Editing an antibody Fv against a PadR family regulator

The target is a DNA-binding PadR family transcriptional regulator from Actinomycetes.

Target sequence: MSRTSALAHGELTDAALHVMLALTRPRHGYAVMQFLTERSDGRLTLGPASLYTTLKKLRDAGFIEELDGDDARRVHRLTPRGRGVLMSDIDRRRRLLAMADQIMETT

Starting Fv, numbered sequentially along each chain: VH: EVQLVQSGPELKKPGASVKVSCKASGYTSTDAIINWVRQAPGQGLEWMGWIVIDTGELTYADDFKGRFVFSLDTSVSTAYLQISSLKAEDTAVYYCERIDEDDNWGQGTLVTVSS VL: DIQVTQSPSSLSASVGDRVTITCITSTDVYEDLNWYQQKPGKVPKLLISGADTLQPGVPSRFSGSGSGTDFTLTISSLQPEDVATYYCLQFTFLGSTFGQGTKVEIK

Structure prediction before any mutation:
């Protein structure tokens, strides 16, 4: 499934999920990489190619926006629609994990 | 639109130093990475390393650790590549690339090293 | 440094032919791979970011696919203006590596 197709269906790729989680507070694009690396103790290693590609796709989908300013800093944040999609995807993943726990419990 | 203008061609002798400048004009943000890329005559592209505009963080490719130094002067929106102890094998075109969601290349700077 | 092996090193094809160029990385780079085009005497330009995302103004006959270690650039119908050298670039948080390039010519 392509990155664009997944966003159209309201399911987030891992890259989109991680970027949107980092943008629950306004951040510069490169700071997203730093935040994810720090919060995951190095387990999440999103590279610049994926970062910048994902930022553009999320903005084009209306899930994030640039803050107004004098253009000295390109700061991103979630839109209300983006926050809704993020919460829905988290809930979907929670339900999957709960099902997996029940299945594994009987083995 | 961001435009990158590099300093002009250089002719140097072995052992000398050179400093290539890469000045950005137009809309610029602190969100970008400046890559330095080398292309020897008739050869492919070679990534030398980068500097992150926002933090000044530097990364050098293994073959470019030593004589190659990147720096940034944000007050004039200019990135620099300094090469010390020039060798004939340093003869190449040196590009700066500014990349974020957009991609912009400088026009290249030919550095020729000959005795 | 991550190794990138690009193949073929050169190819010659007719106008209208389908052209395929591959890059293999020595380690998993996820989708952190870009494709560049360099026409003779010109500066390089980015064609495809994040493995599969076409840049604005790039003709739709270009496409990218792959993830992990195996990546492909495809030109569905080669045109005379596509004569160039093509490079992949792995572009992760650790740094970057260009493939050695693929020179594309018209028969």

Every structure and outcome here is a computed prediction, and none is a laboratory measurement.

1. VH V52L with VL G50Y: predicted binding far down against the reference, the starting design. In the reference, VH Val52 rests on target Tyr30, and the VL Gly50 backbone hydrogen-bonds to target Arg3 and Thr53. The variant has no reliable pose. A backbone this close may leave no room for a ring.

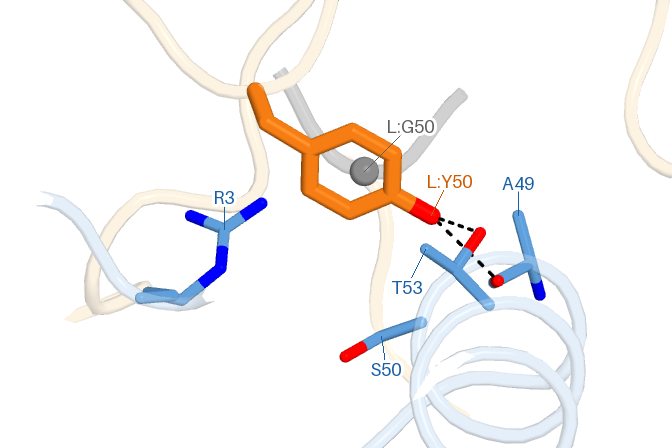
VL G50Y near target Arg3, Ala49, Ser50 and Thr53, with the old side chain gray, the new one orange and target residues blue. Only one of the repeated predictions is pictured each time, with dashes for its possible hydrogen bonds; only those that persist from model to model count as bonds in the text.

2. If VH I99F, VH E101D and VL F91D are tested together, they should come out behind the reference. VH Phe99 reaches target Pro48 and Ala49, but VL Asp91 trades aromatic packing there for polar contacts. The shorter VH Asp101 keeps its salt bridges to target Arg59 and Arg74 while leaving Tyr52, Leu55 and Lys56. Lost packing may outweigh the gain.

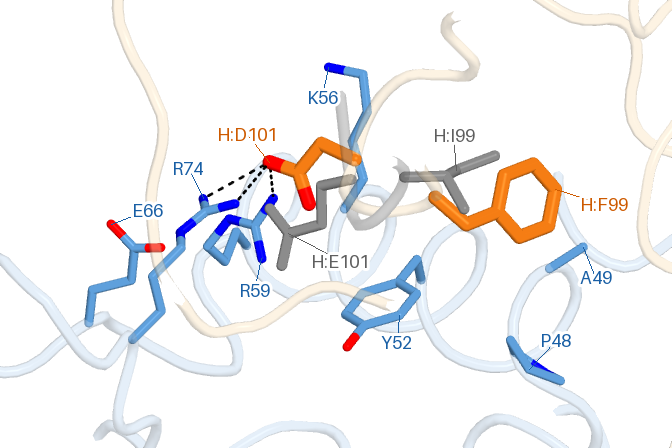
VH E101D and I99F with target Pro48, Ala49, Tyr52, Arg59 and Arg74.

3. The VL D32G, S49T variant seems, in the model, to bind less strongly than the reference. VL Thr49 preserves the hydrogen bond to target Thr53. VL Gly32, lacking a side chain, gives up the aspartate's bonds to target Gly47 and Ser50, which is the likelier cost.

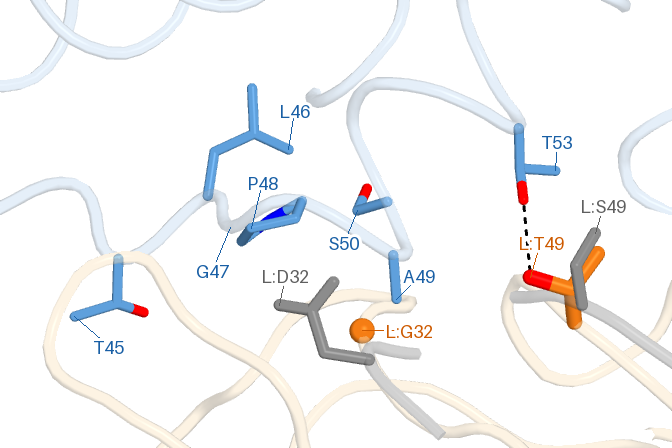
VL D32G and S49T with target Gly47, Ala49, Ser50 and Thr53.

4. VL S49D with VL T92H: computed binding sharply down against the reference. VL Ser49 originally hydrogen-bonds to target Thr53, while VL Thr92 only grazes target Gly47 and Pro48. No dependable pose emerges, so added charge and added bulk are both possible causes.

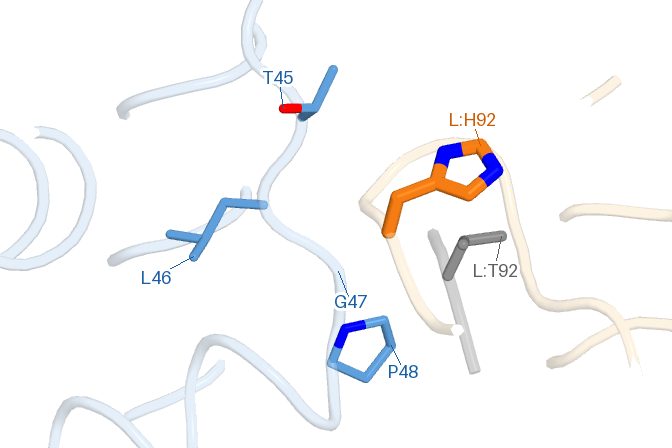
VL T92H beside target Thr45, Leu46, Gly47 and Pro48.

5. Tested together, VH I33F and VL E31N should come out ahead of the reference. VH Phe33 keeps the isoleucine's contacts with target Tyr30 and Pro48 and adds Met33 and Tyr52, suggesting that a ring fills this hydrophobic patch better. VL position 31 stays marginal, although its lost charge could matter too. Both edits enter the new reference.

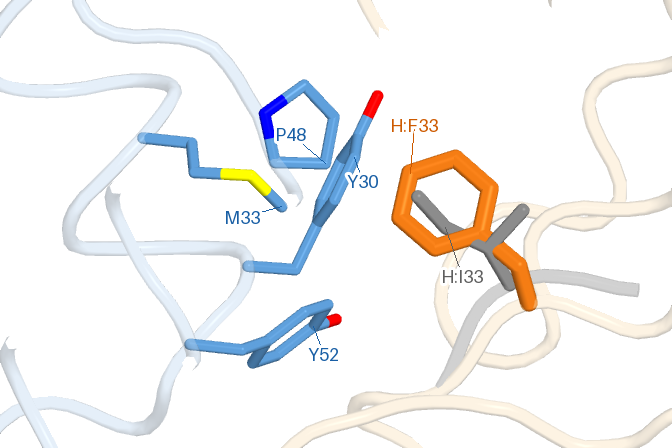
VH I33F among target Tyr30, Met33, Pro48 and Tyr52.

6. The VH E101D, VL F93Y variant appears, by prediction, to bind much less strongly than the reference. VH Asp101 retains its salt bridges but leaves target Tyr52. VL Tyr93 lies against target Thr45, abandoning the phenylalanine's contacts with Met33, Gly47 and Pro48. The added hydroxyl may fit poorly there.

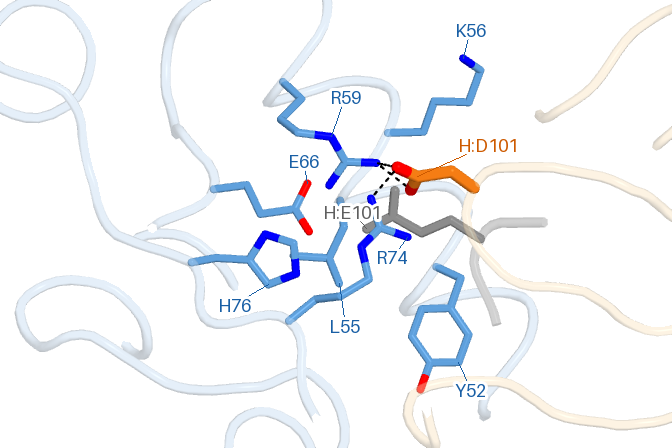
VH E101D with target Tyr52, Arg59, Glu66 and Arg74.

7. VH F33L, VH I34L and VL Y30D: predicted binding down against the reference. VH Leu33 holds target Tyr30 and Pro48 but misses Met33 and Tyr52. VL Asp30 loses the tyrosine's contacts with target Leu46 and Ser50, and VH position 34 stays off the interface. Removing either ring could explain the decline.

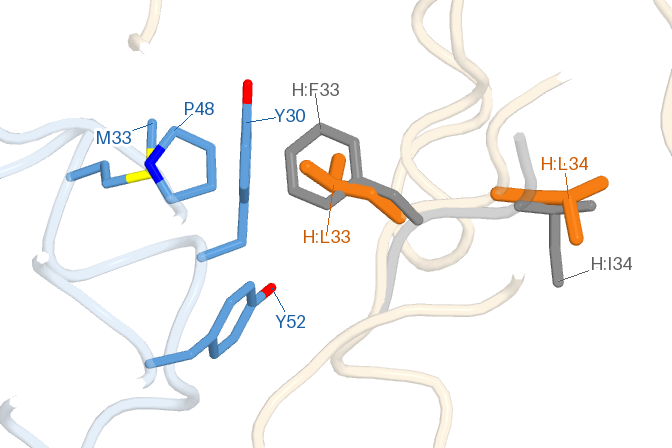
VH F33L and I34L with target Tyr30, Met33, Pro48 and Tyr52.

8. If VH S29D and VL G50D are tested together, they should fall far behind the reference. Beforehand, VH Ser29 just brushes target Ala72, Arg73 and Arg74, and the VL Gly50 backbone bonds to target Thr53. The model cannot place the variant confidently, and crowding at VL position 50 is again plausible.

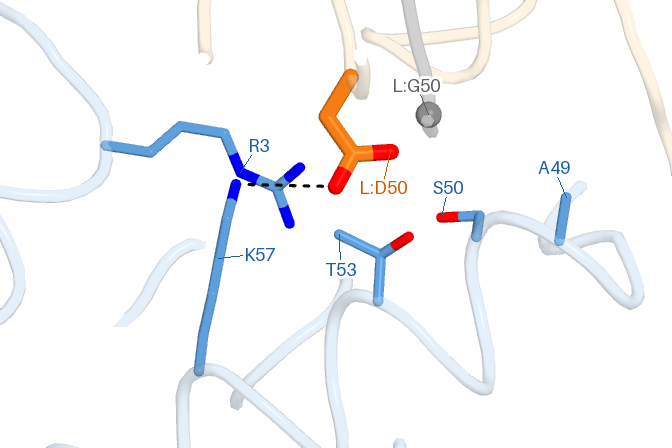
VL G50D near target Arg3, Ala49, Ser50, Thr53 and Lys57.

9. It seems that the modelled VH D100L, VL G50D variant binds far less strongly than the reference. VH Asp100 normally lies against target Tyr52, but no reliable pose shows what leucine does. The edit shared with variant 8 points toward VL G50D without isolating it.

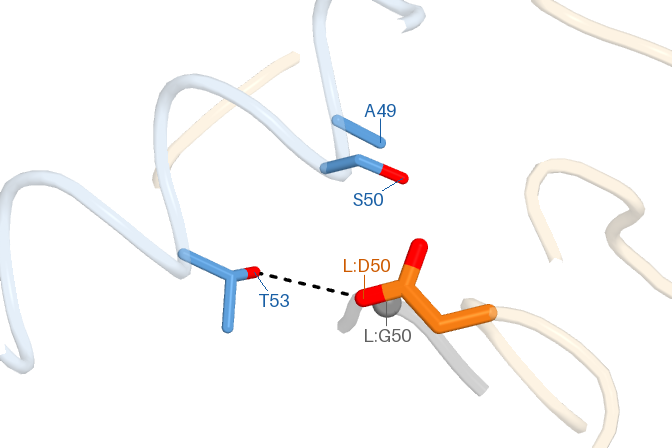
VL G50D beside target Ala49, Ser50 and Thr53.

10. VH E101D, VL G50Y and VL F93L: expected binding far down against the reference. These alter the residue bridging target Arg59 and Arg74, the glycine beside target Thr53 and a ring on target Met33. The pose is unresolved, as with every replacement of VL Gly50, suggesting a site too tight for these side chains.

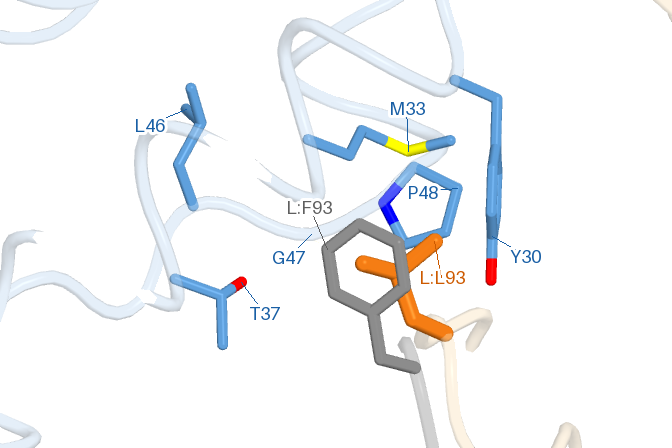
VL F93L, laid onto the earlier design's pose, with target Tyr30, Met33, Gly47 and Pro48.

11. If VH D54E, VL D32Q and VL F91Y are tested together, they should land far behind the reference. There, VH Asp54 pairs with target Arg73, VL Asp32 hydrogen-bonds to the target backbone at Gly47, Ala49 and Ser50, and VL Phe91 covers target Pro48 and Ala49. Each edit lengthens a possibly snug side chain, but without a trustworthy pose the cause stays open.

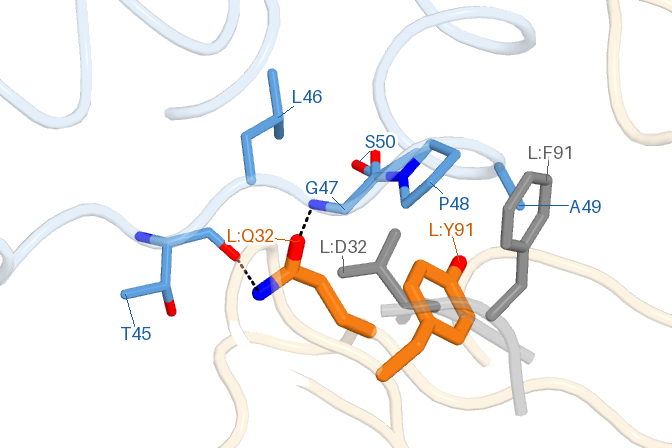
VL D32Q and F91Y along target Thr45 through Ser50.

12. The variant with VH T28G, VL D32L and VL P56L seems, computationally, to bind much less strongly than the reference. It finds no settled pose. VH Thr28 and VL Pro56 only skim the target, so suspicion falls on VL Leu32, whose side chain cannot reproduce the aspartate's hydrogen bonds.

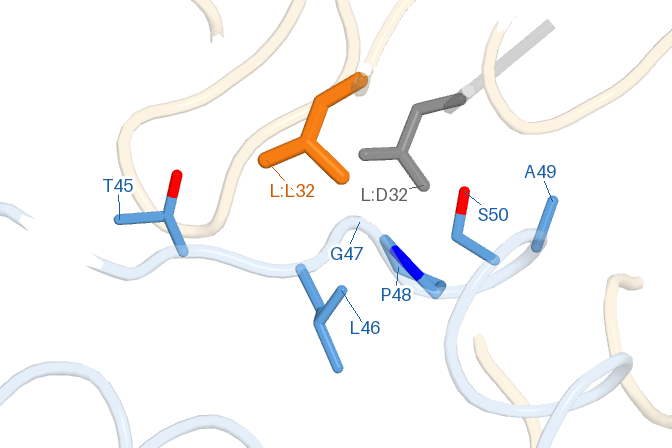
VL D32L with target Gly47, Pro48, Ala49 and Ser50.

13. VH V52Y, VL Y30W and VL Q55Y: predicted binding up against the reference. VH Tyr52 stays on target Tyr30 and adds a hydrogen bond to His28. VL Trp30 moves from target Leu46 and Ser50 onto Asp14, Ala15, His18 and Leu44, a patch its broad ring can span. VL Tyr55 makes no lasting contact. Either of the first two edits could drive the gain, and all three enter the new reference.

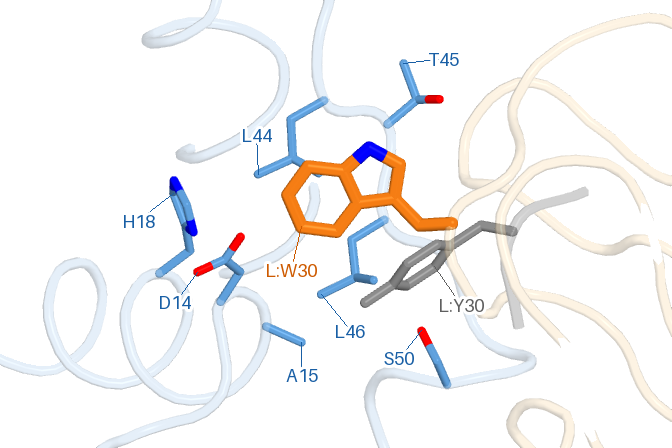
VL Y30W with target Asp14, Ala15, His18, Leu44 and Leu46.

14. Tested together, VH E101D and VL W30R should come out behind the reference. VH Asp101 keeps both salt bridges and touches target Tyr52 and Lys56. VL Arg30 exchanges the tryptophan's broad packing for a hydrogen bond to the target Arg43 backbone, probably a poor trade.

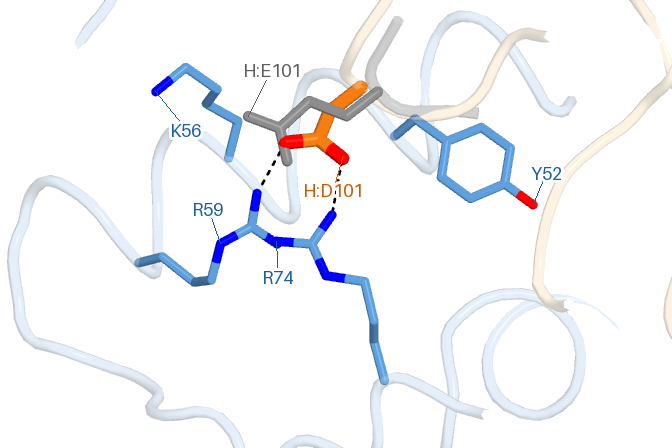
VH E101D with target Tyr52, Lys56, Arg59 and Arg74.

15. The VH D100S, VL D32N, VL F93Y variant appears, in the model, to bind less strongly than the reference. VH Ser100 nearly loses target Tyr52. The uncharged VL Asn32 bonds to the target backbone at Thr45 and Gly47 but releases Ser50. VL Tyr93 still meets target Tyr30, Met33, Gln34 and Thr37, yet loses Thr45. Any of these losses may contribute.

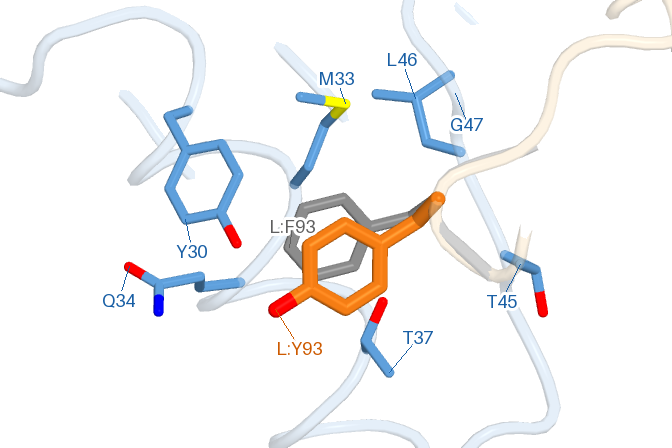
VL F93Y with target Tyr30, Met33, Gln34, Thr37 and Thr45.

16. VH E101D, VL W30R and VL F93Y: computed binding down against the reference. VH Asp101 keeps its salt bridges but leaves target Lys56, and VL Arg30 again swaps packing for the target Arg43 backbone. VL Tyr93 retains only target Thr45. Thinner packing across the interface is the likely cost.

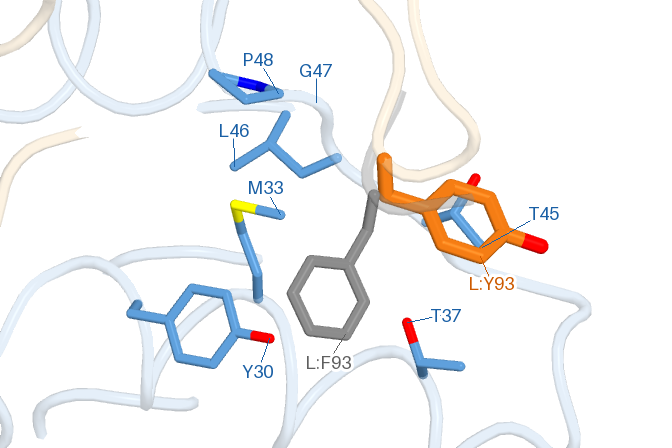
VL F93Y with target Tyr30, Met33, Thr37, Thr45 and Pro48.

17. If VH E101D and VL F93Y are tested on this reference, they should come out behind it. VH Asp101 again holds the arginines without target Lys56. VL Tyr93 leaves the target's Tyr30 to Thr37 helix and merely skims the Leu44 to Pro48 loop, while VH Tyr52 loses its bond to target His28. The pair is unfavorable even with VL Trp30 present, though neither edit is tried alone.

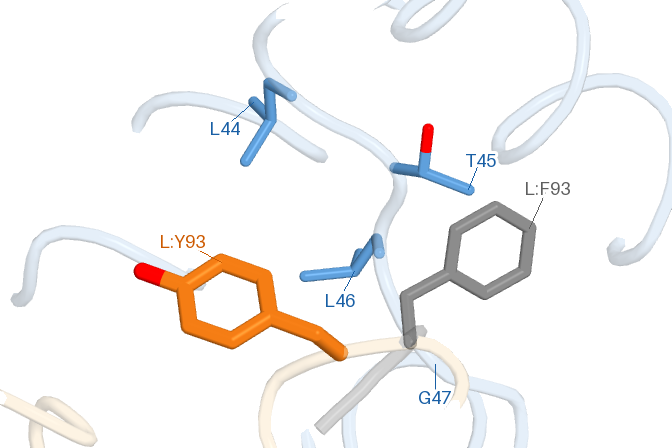
VL F93Y, with the old binder laid onto the new pose, beside target Leu44 through Gly47.

The best design overall is variant 13, carrying VH I33F and V52Y with VL Y30W, E31N and Q55Y. It has a confidently modelled interface and is predicted to bind far better than the start.

Final sequence: VH: EVQLVQSGPELKKPGASVKVSCKASGYTSTDAFINWVRQAPGQGLEWMGWIYIDTGELTYADDFKGRFVFSLDTSVSTAYLQISSLKAEDTAVYYCERIDEDDNWGQGTLVTVSS VL: DIQVTQSPSSLSASVGDRVTITCITSTDVWNDLNWYQQKPGKVPKLLISGADTLYPGVPSRFSGSGSGTDFTLTISSLQPEDVATYYCLQFTFLGSTFGQGTKVEIK

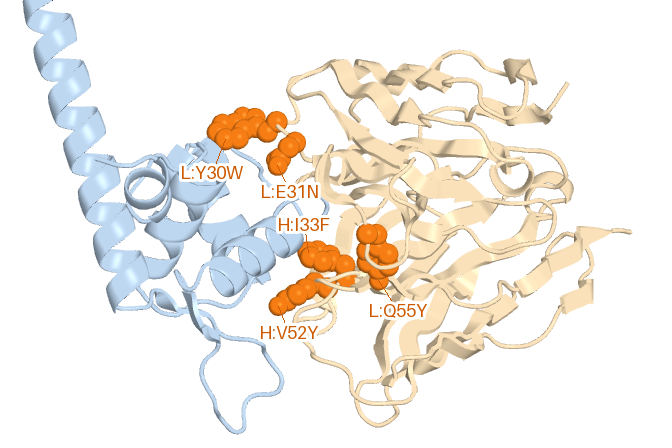
The final complex, with the target pale blue, the binder pale orange and side chains that differ from the start as orange spheres.

The predictions favor aromatic side chains over the target's exposed packing surfaces. VH Phe33 spans target Tyr30, Met33, Pro48 and Tyr52, while VH Tyr52 adds a hydrogen bond to target His28. VL Trp30 covers the patch around target His18 and Leu44, VL Phe91 covers target Pro48 and Ala49, and VL Phe93 lies between the target's Met33 helix and Thr45.

They also favor closely matched polar residues: VL Asp32 for target Gly47 and Ser50, VL Ser49 and Gly50 near target Thr53, and VH Asp100 against target Tyr52. Acidic partners meet the target's basic residues, with VH Glu101 at Arg59 and Arg74, VH Asp54 at Arg73 and VL Asp52 at Lys57.

The predictions disfavor replacing VL Gly50 or Asp32, putting charge in place of the rings at VL positions 30 and 91, and even the conservative VH E101D and VL F93Y. Because edits always come in groups, each of these preferences remains an inference.